Biochemist: A methionine near the end of a helix marks this site on a Streptomyces helix-turn-helix domain-containing protein, and our binder is a nanobody.

The target is: MTTATLPKCTTLAEIAATWPPTASVAEVAAVSGFSKSALYAAIARGECPFQTLQVGGKTRIITASLLRVMSGEPDPQPPAPAGLRVA

The starting nanobody is: QVQLQESGGGLVEAGGSLRLSCLGSGLSSSFANVGWFRQAPGKEREFVASIYLPLGSTNYADSVKGRFTISRDNAKNTVYLQMSSLKPEDTAVYYCAGYLFSGRRVWGQGTQVTVSS

How should I read the results?

Structural biologist: Every structure and every effect on binding comes from computation, not from measurement. Numbering is sequential along each chain, with no antibody scheme. Each step alters the parent, the best nanobody so far.

Biochemist: Take p.Ser50Leu in CDR2. The serine hydrogen-bonds to the backbone of target Ser71.

Structural biologist: It is predicted to impair binding severely, and no reliable pose emerges. Leucine probably crowds the spot while offering no hydroxyl.

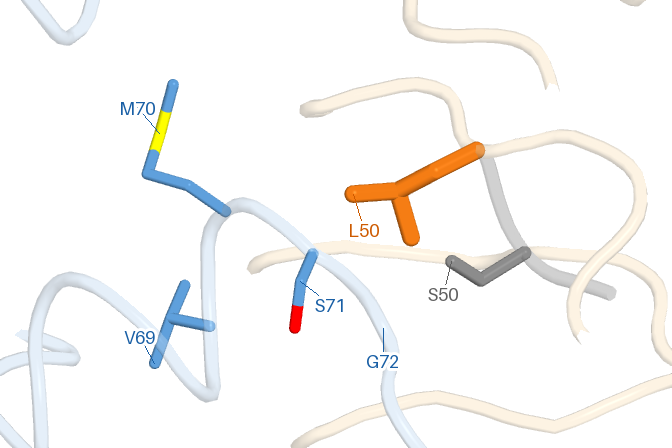
Substitution p.Ser50Leu near target Ser71, with the old side chain gray, the new one orange and target residues blue. In every panel, a dashed line is a polar contact in that particular model; the text goes by what most predictions agree on, which may be fewer bonds.

Biochemist: And p.Tyr52Gln? This CDR2 tyrosine lies against target Ser32, Val69 and Met70 and hydrogen-bonds to the Ser32 backbone.

Structural biologist: The modelled interaction gets much weaker, with no dependable placement. Glutamine can hydrogen-bond, but presumably cannot replace the ring's broad surface.

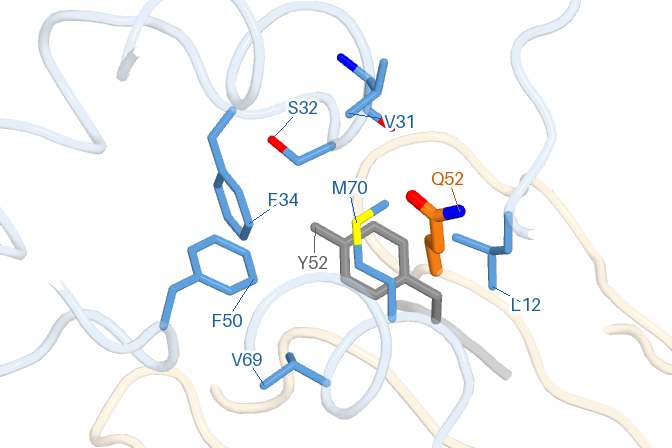
Substitution p.Tyr52Gln beside target Ser32, Val69 and Met70.

Biochemist: What about p.Tyr52Pro, replacing that same ring?

Structural biologist: That is a far poorer predicted binder, and its position is uncertain. Proline lacks the reach and the hydroxyl, and may distort the loop.

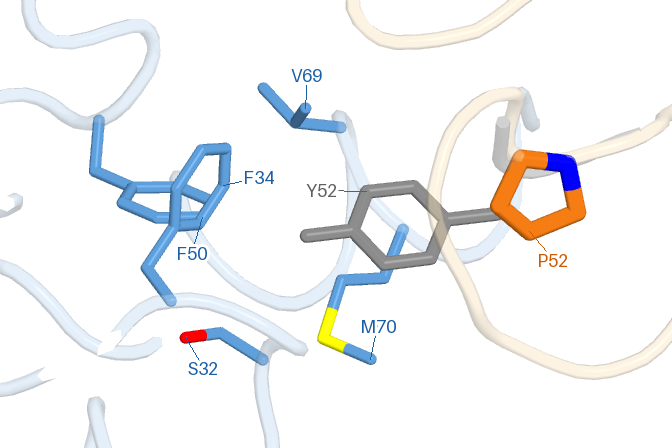
Substitution p.Tyr52Pro, overlaid on the parent's pose near target Ser32, Val69 and Met70.

Biochemist: In CDR2, Pro54 rests on target Phe34. What does p.Pro54Leu do?

Structural biologist: It is predicted to diminish binding sharply, leaving no credible pose. Leucine is hydrophobic too, so proline's compact shape or backbone constraint may be what counts.

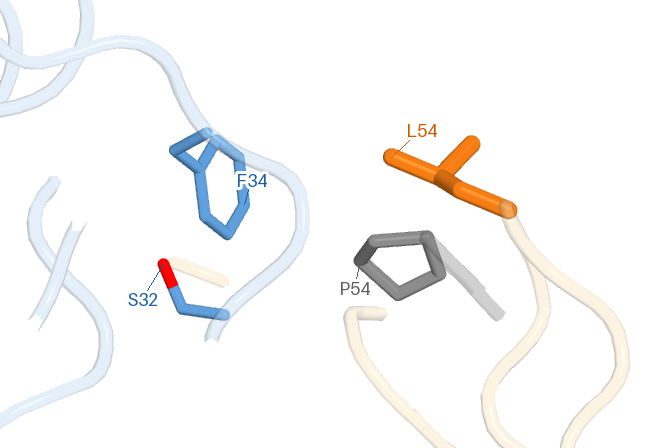
Substitution p.Pro54Leu, overlaid on the parent's pose near target Ser32 and Phe34.

Biochemist: How does p.Tyr52Ala fare, at the tyrosine covering target Val69 and Met70?

Structural biologist: The modelled interaction gets far weaker, and the complex is again undefined. A methyl group likely leaves that hydrophobic patch uncovered.

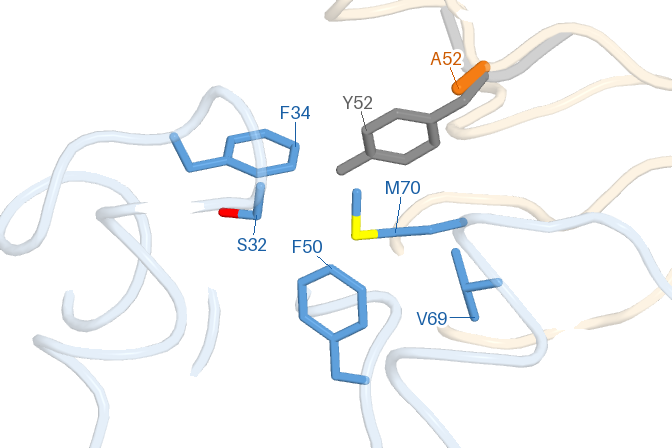
Substitution p.Tyr52Ala, overlaid on the parent's pose near target Ser32, Val69 and Met70.

Biochemist: CDR1's Asn33 hydrogen-bonds to the backbone of target Val69 and Met70. What about p.Asn33Gly?

Structural biologist: It is predicted to impair binding greatly, with no trustworthy pose. The amide probably satisfies carbonyls exposed at the helix end, which a glycine has no side chain to reach.

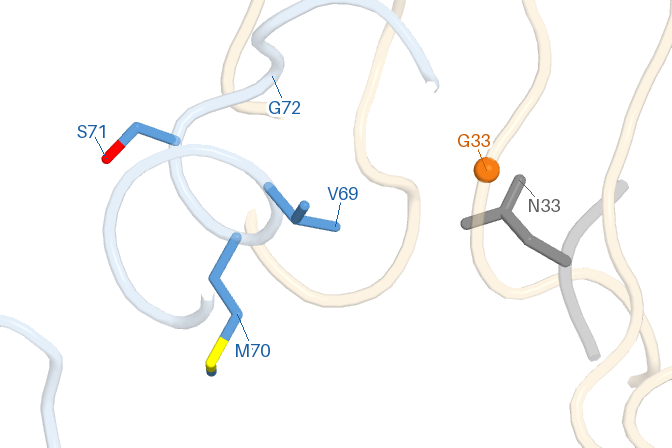
Substitution p.Asn33Gly beside target Val69 and Met70.

Biochemist: And p.Leu55Glu, where the CDR2 leucine leans on target Ser32 and Gly33?

Structural biologist: It is a much poorer predicted binder, without a settled orientation. Pressing a charge against that uncharged loop is likely costly.

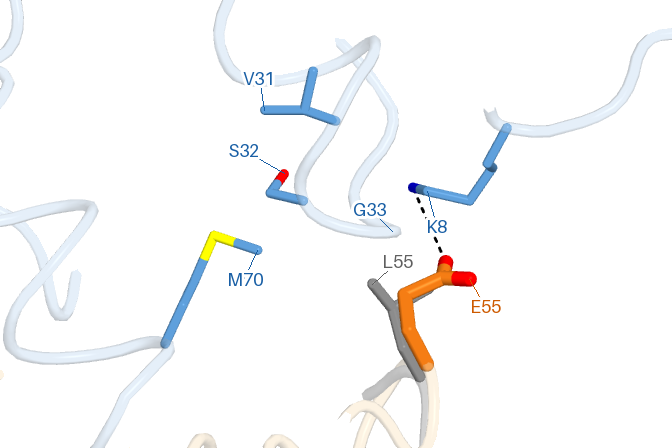
Substitution p.Leu55Glu near target Ser32 and Gly33.

Biochemist: What about p.Ala32Tyr in CDR1? The alanine touches target Pro49.

Structural biologist: This is predicted to diminish binding. The ring keeps that contact and reaches target Val69, but binder Tyr99 loses its own contact with Val69. The added bulk may displace a neighbor.

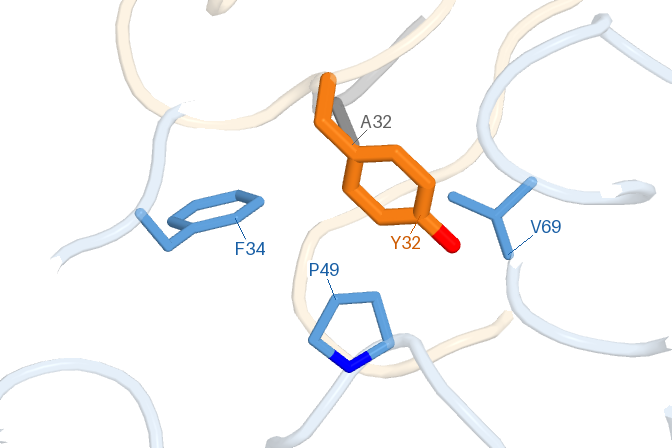
Substitution p.Ala32Tyr near target Pro49 and Val69.

Biochemist: In CDR3, Tyr99 sits against target Arg68 and Val69 and hydrogen-bonds to Asp75. What follows from p.Tyr99Phe?

Structural biologist: The modelled interaction gets weaker. The ring moves to target Pro49 and the pose shifts, costing binder Asn33 its bond to target Met70. The hydroxyl may be what keeps so large a ring in place.

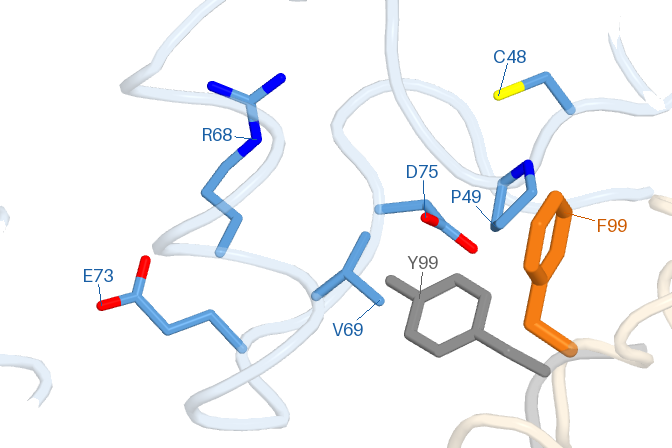
Substitution p.Tyr99Phe among target Pro49, Arg68, Val69 and Asp75.

Biochemist: Then p.Ser102Gly, at a CDR3 serine that only grazes target Gly46, Glu47 and Cys48?

Structural biologist: It is predicted to improve binding and becomes the parent. Glycine also brushes target Pro49, which hardly explains the gain. Perhaps the loop bends more easily.

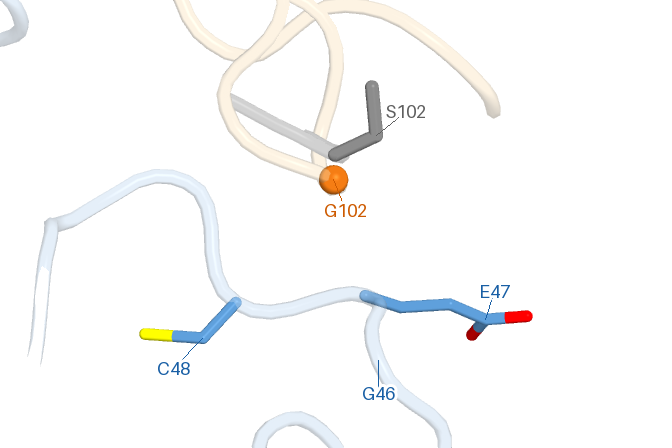
Substitution p.Ser102Gly beside target Gly46, Glu47 and Cys48.

Biochemist: Next door, Gly103 makes only glancing contact with target Cys48 and Pro49. What about p.Gly103Asp?

Structural biologist: It is predicted to boost binding, so it carries forward. Aspartate forms a salt bridge with target Arg68, hydrogen-bonds to Ser65, touches Gln51 and pairs its backbone with that of Pro49. This polar anchor apparently outweighs binder Phe101 leaving target Phe34 and Pro49.

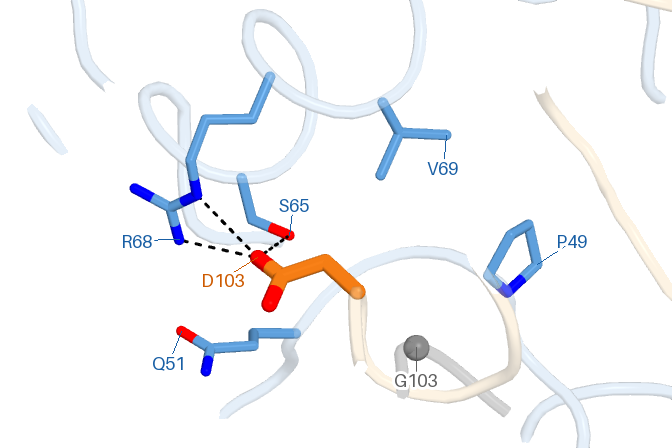
Substitution p.Gly103Asp near target Pro49, Gln51, Ser65 and Arg68, with the earlier binder overlaid on the new pose.

Biochemist: What about p.Tyr99Val with p.Leu100Val? The tyrosine now contacts target Arg68, Val69 and Gly72 and bonds to the Glu73 backbone, while the leucine skims Pro49.

Structural biologist: The pair gives a better predicted binder, and both stay. Val99 touches just target Val69, and Val100 remains peripheral. Binder Asp103 now nestles against target Arg68 and Val69, and binder Arg105 reaches target Pro74. Smaller side chains may let CDR3 settle closer, though neither substitution can be credited alone.

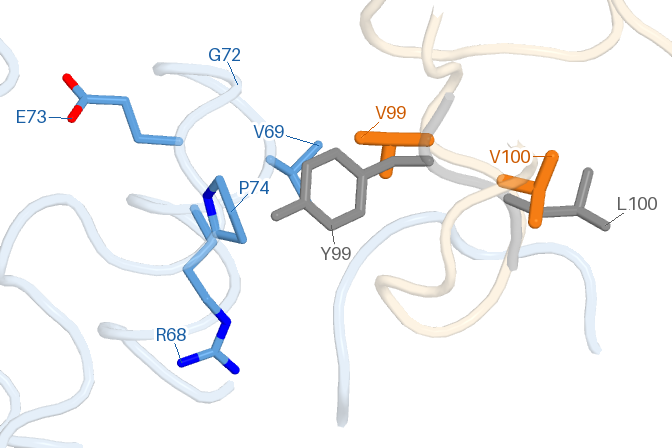
Substitutions p.Tyr99Val and p.Leu100Val near target Arg68, Val69 and Pro74.

Biochemist: And p.Val99Pro with p.Val100Gly, replacing the valines on target Val69 and near Pro49?

Structural biologist: The modelled interaction gets much weaker. Pro99 has no consistent contact, and Gly100 still only skims target Pro49. Binder Phe47 and Arg105 lose target Gly72 and Pro74, respectively. Either substitution could upset the base of CDR3.

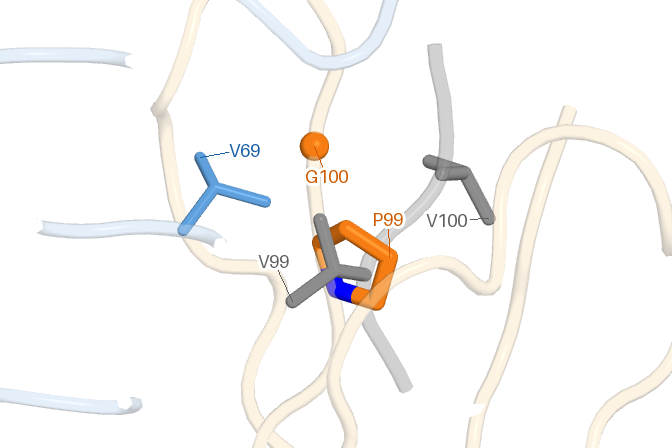
Substitutions p.Val99Pro and p.Val100Gly near target Val69.

Biochemist: Pro54 in this parent meets both Gly33 and Phe34 of the target. How does p.Pro54Asn do?

Structural biologist: It is predicted to diminish binding greatly, with no convincing pose. As with leucine, losing the rigid ring is a plausible cause.

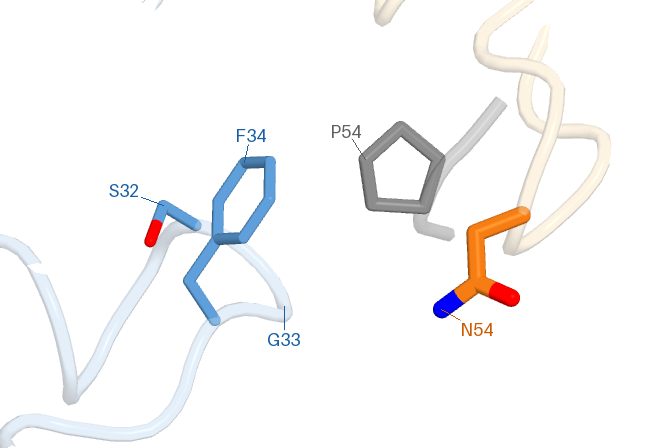
Substitution p.Pro54Asn, overlaid on the parent's pose near target Gly33 and Phe34.

Biochemist: Consider p.Phe101Ile with p.Asp103Gly. The phenylalanine rests on target Glu47, and the aspartate engages Pro49, Gln51, Ser65, Arg68 and Val69.

Structural biologist: That is a far poorer predicted binder. Ile101 touches target Gly46 and Glu47, while Gly103 keeps only the backbone bond to Pro49. A new salt bridge from binder Arg105 to target Asp75 does not compensate. Given the aspartate's earlier benefit, I suspect its loss, although isoleucine may contribute.

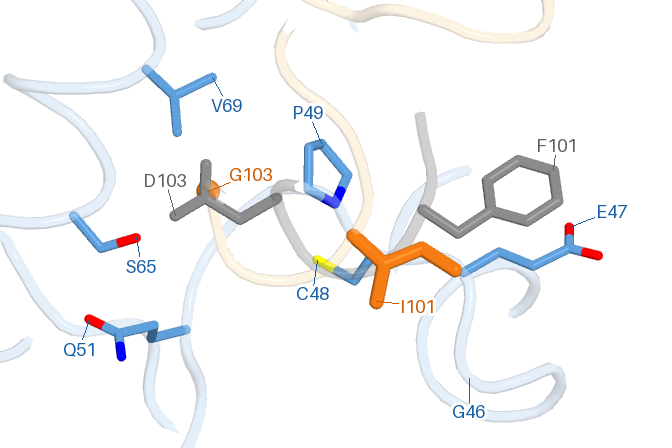
Substitutions p.Phe101Ile and p.Asp103Gly near target Glu47, Pro49 and Ser65.

Biochemist: What about p.Pro54Lys with p.Asp103Asn, changing the proline on target Gly33 and Phe34 and the aspartate paired with Arg68?

Structural biologist: Together they are predicted to impair binding severely, and no clear pose remains. Asparagine cannot form a salt bridge, but the other proline replacements are very damaging by themselves, so its share is unknown.

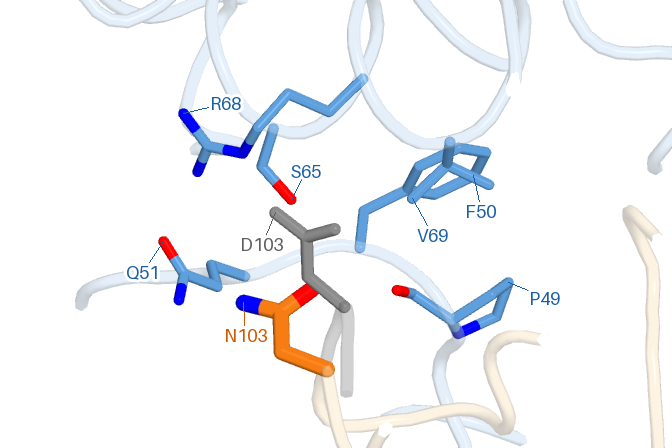
Substitution p.Asp103Asn, overlaid on the parent's pose near target Ser65 and Arg68.

Biochemist: And p.Leu55Phe with p.Gly102Tyr? The leucine lies on target Ser32 and Gly33, and the glycine now bonds backbone to backbone with Cys48.

Structural biologist: The modelled interaction gets weaker. Phe55 additionally reaches target Val31 and Met70. Tyr102 lies against target Gly46 and Cys48 and adds a backbone bond to Pro49. These richer contacts do not explain the decline, though either ring might strain its loop.

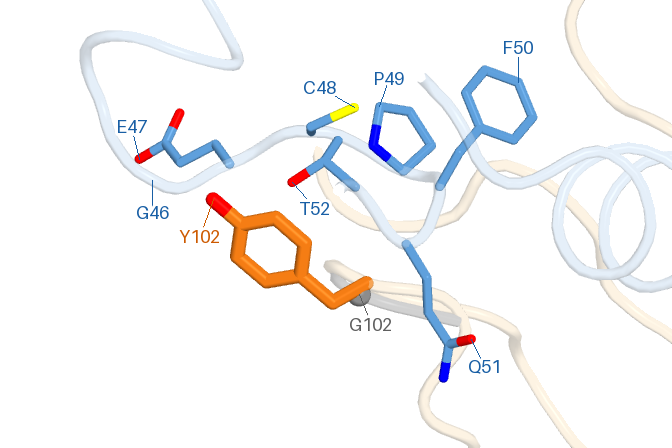
Substitution p.Gly102Tyr near target Gly46, Cys48 and Pro49.

Biochemist: Which design comes out best overall?

Structural biologist: The one carrying p.Tyr99Val, p.Leu100Val, p.Ser102Gly and p.Gly103Asp. It is a far better predicted binder than the start, with a confidently modelled interface.

Its sequence is: QVQLQESGGGLVEAGGSLRLSCLGSGLSSSFANVGWFRQAPGKEREFVASIYLPLGSTNYADSVKGRFTISRDNAKNTVYLQMSSLKPEDTAVYYCAGVVFGDRRVWGQGTQVTVSS

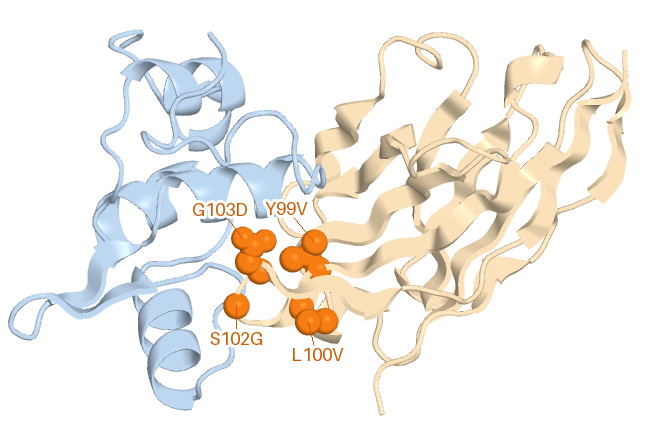
The final complex, with the target pale blue, the binder pale orange and side chains that differ from the start as orange spheres.

Biochemist: So what does this target want from a binder?

Structural biologist: The predictions favor small polar side chains, binder Asn33 and Ser50, for the target backbone from Val69 to Ser71. They favor aromatic Tyr52 over target Val69 and Met70, with rigid Pro54 and hydrophobic Leu55 against the target's Ser32 to Phe34 loop. Binder Phe37, Phe47 and Asn59 contact the target from Ser71 to Pro74, but go unvaried.

In CDR3, they favor valines at 99 and 100 as a pair, glycine at 102, and aspartate at 103 facing target Ser65 and Arg68. They argue against replacing binder Asn33, Ser50, Tyr52 or Pro54, a negative charge at 55, bulk at 32, and proline with glycine at 99 and 100. Adding large rings simply to gain contacts is not favored either.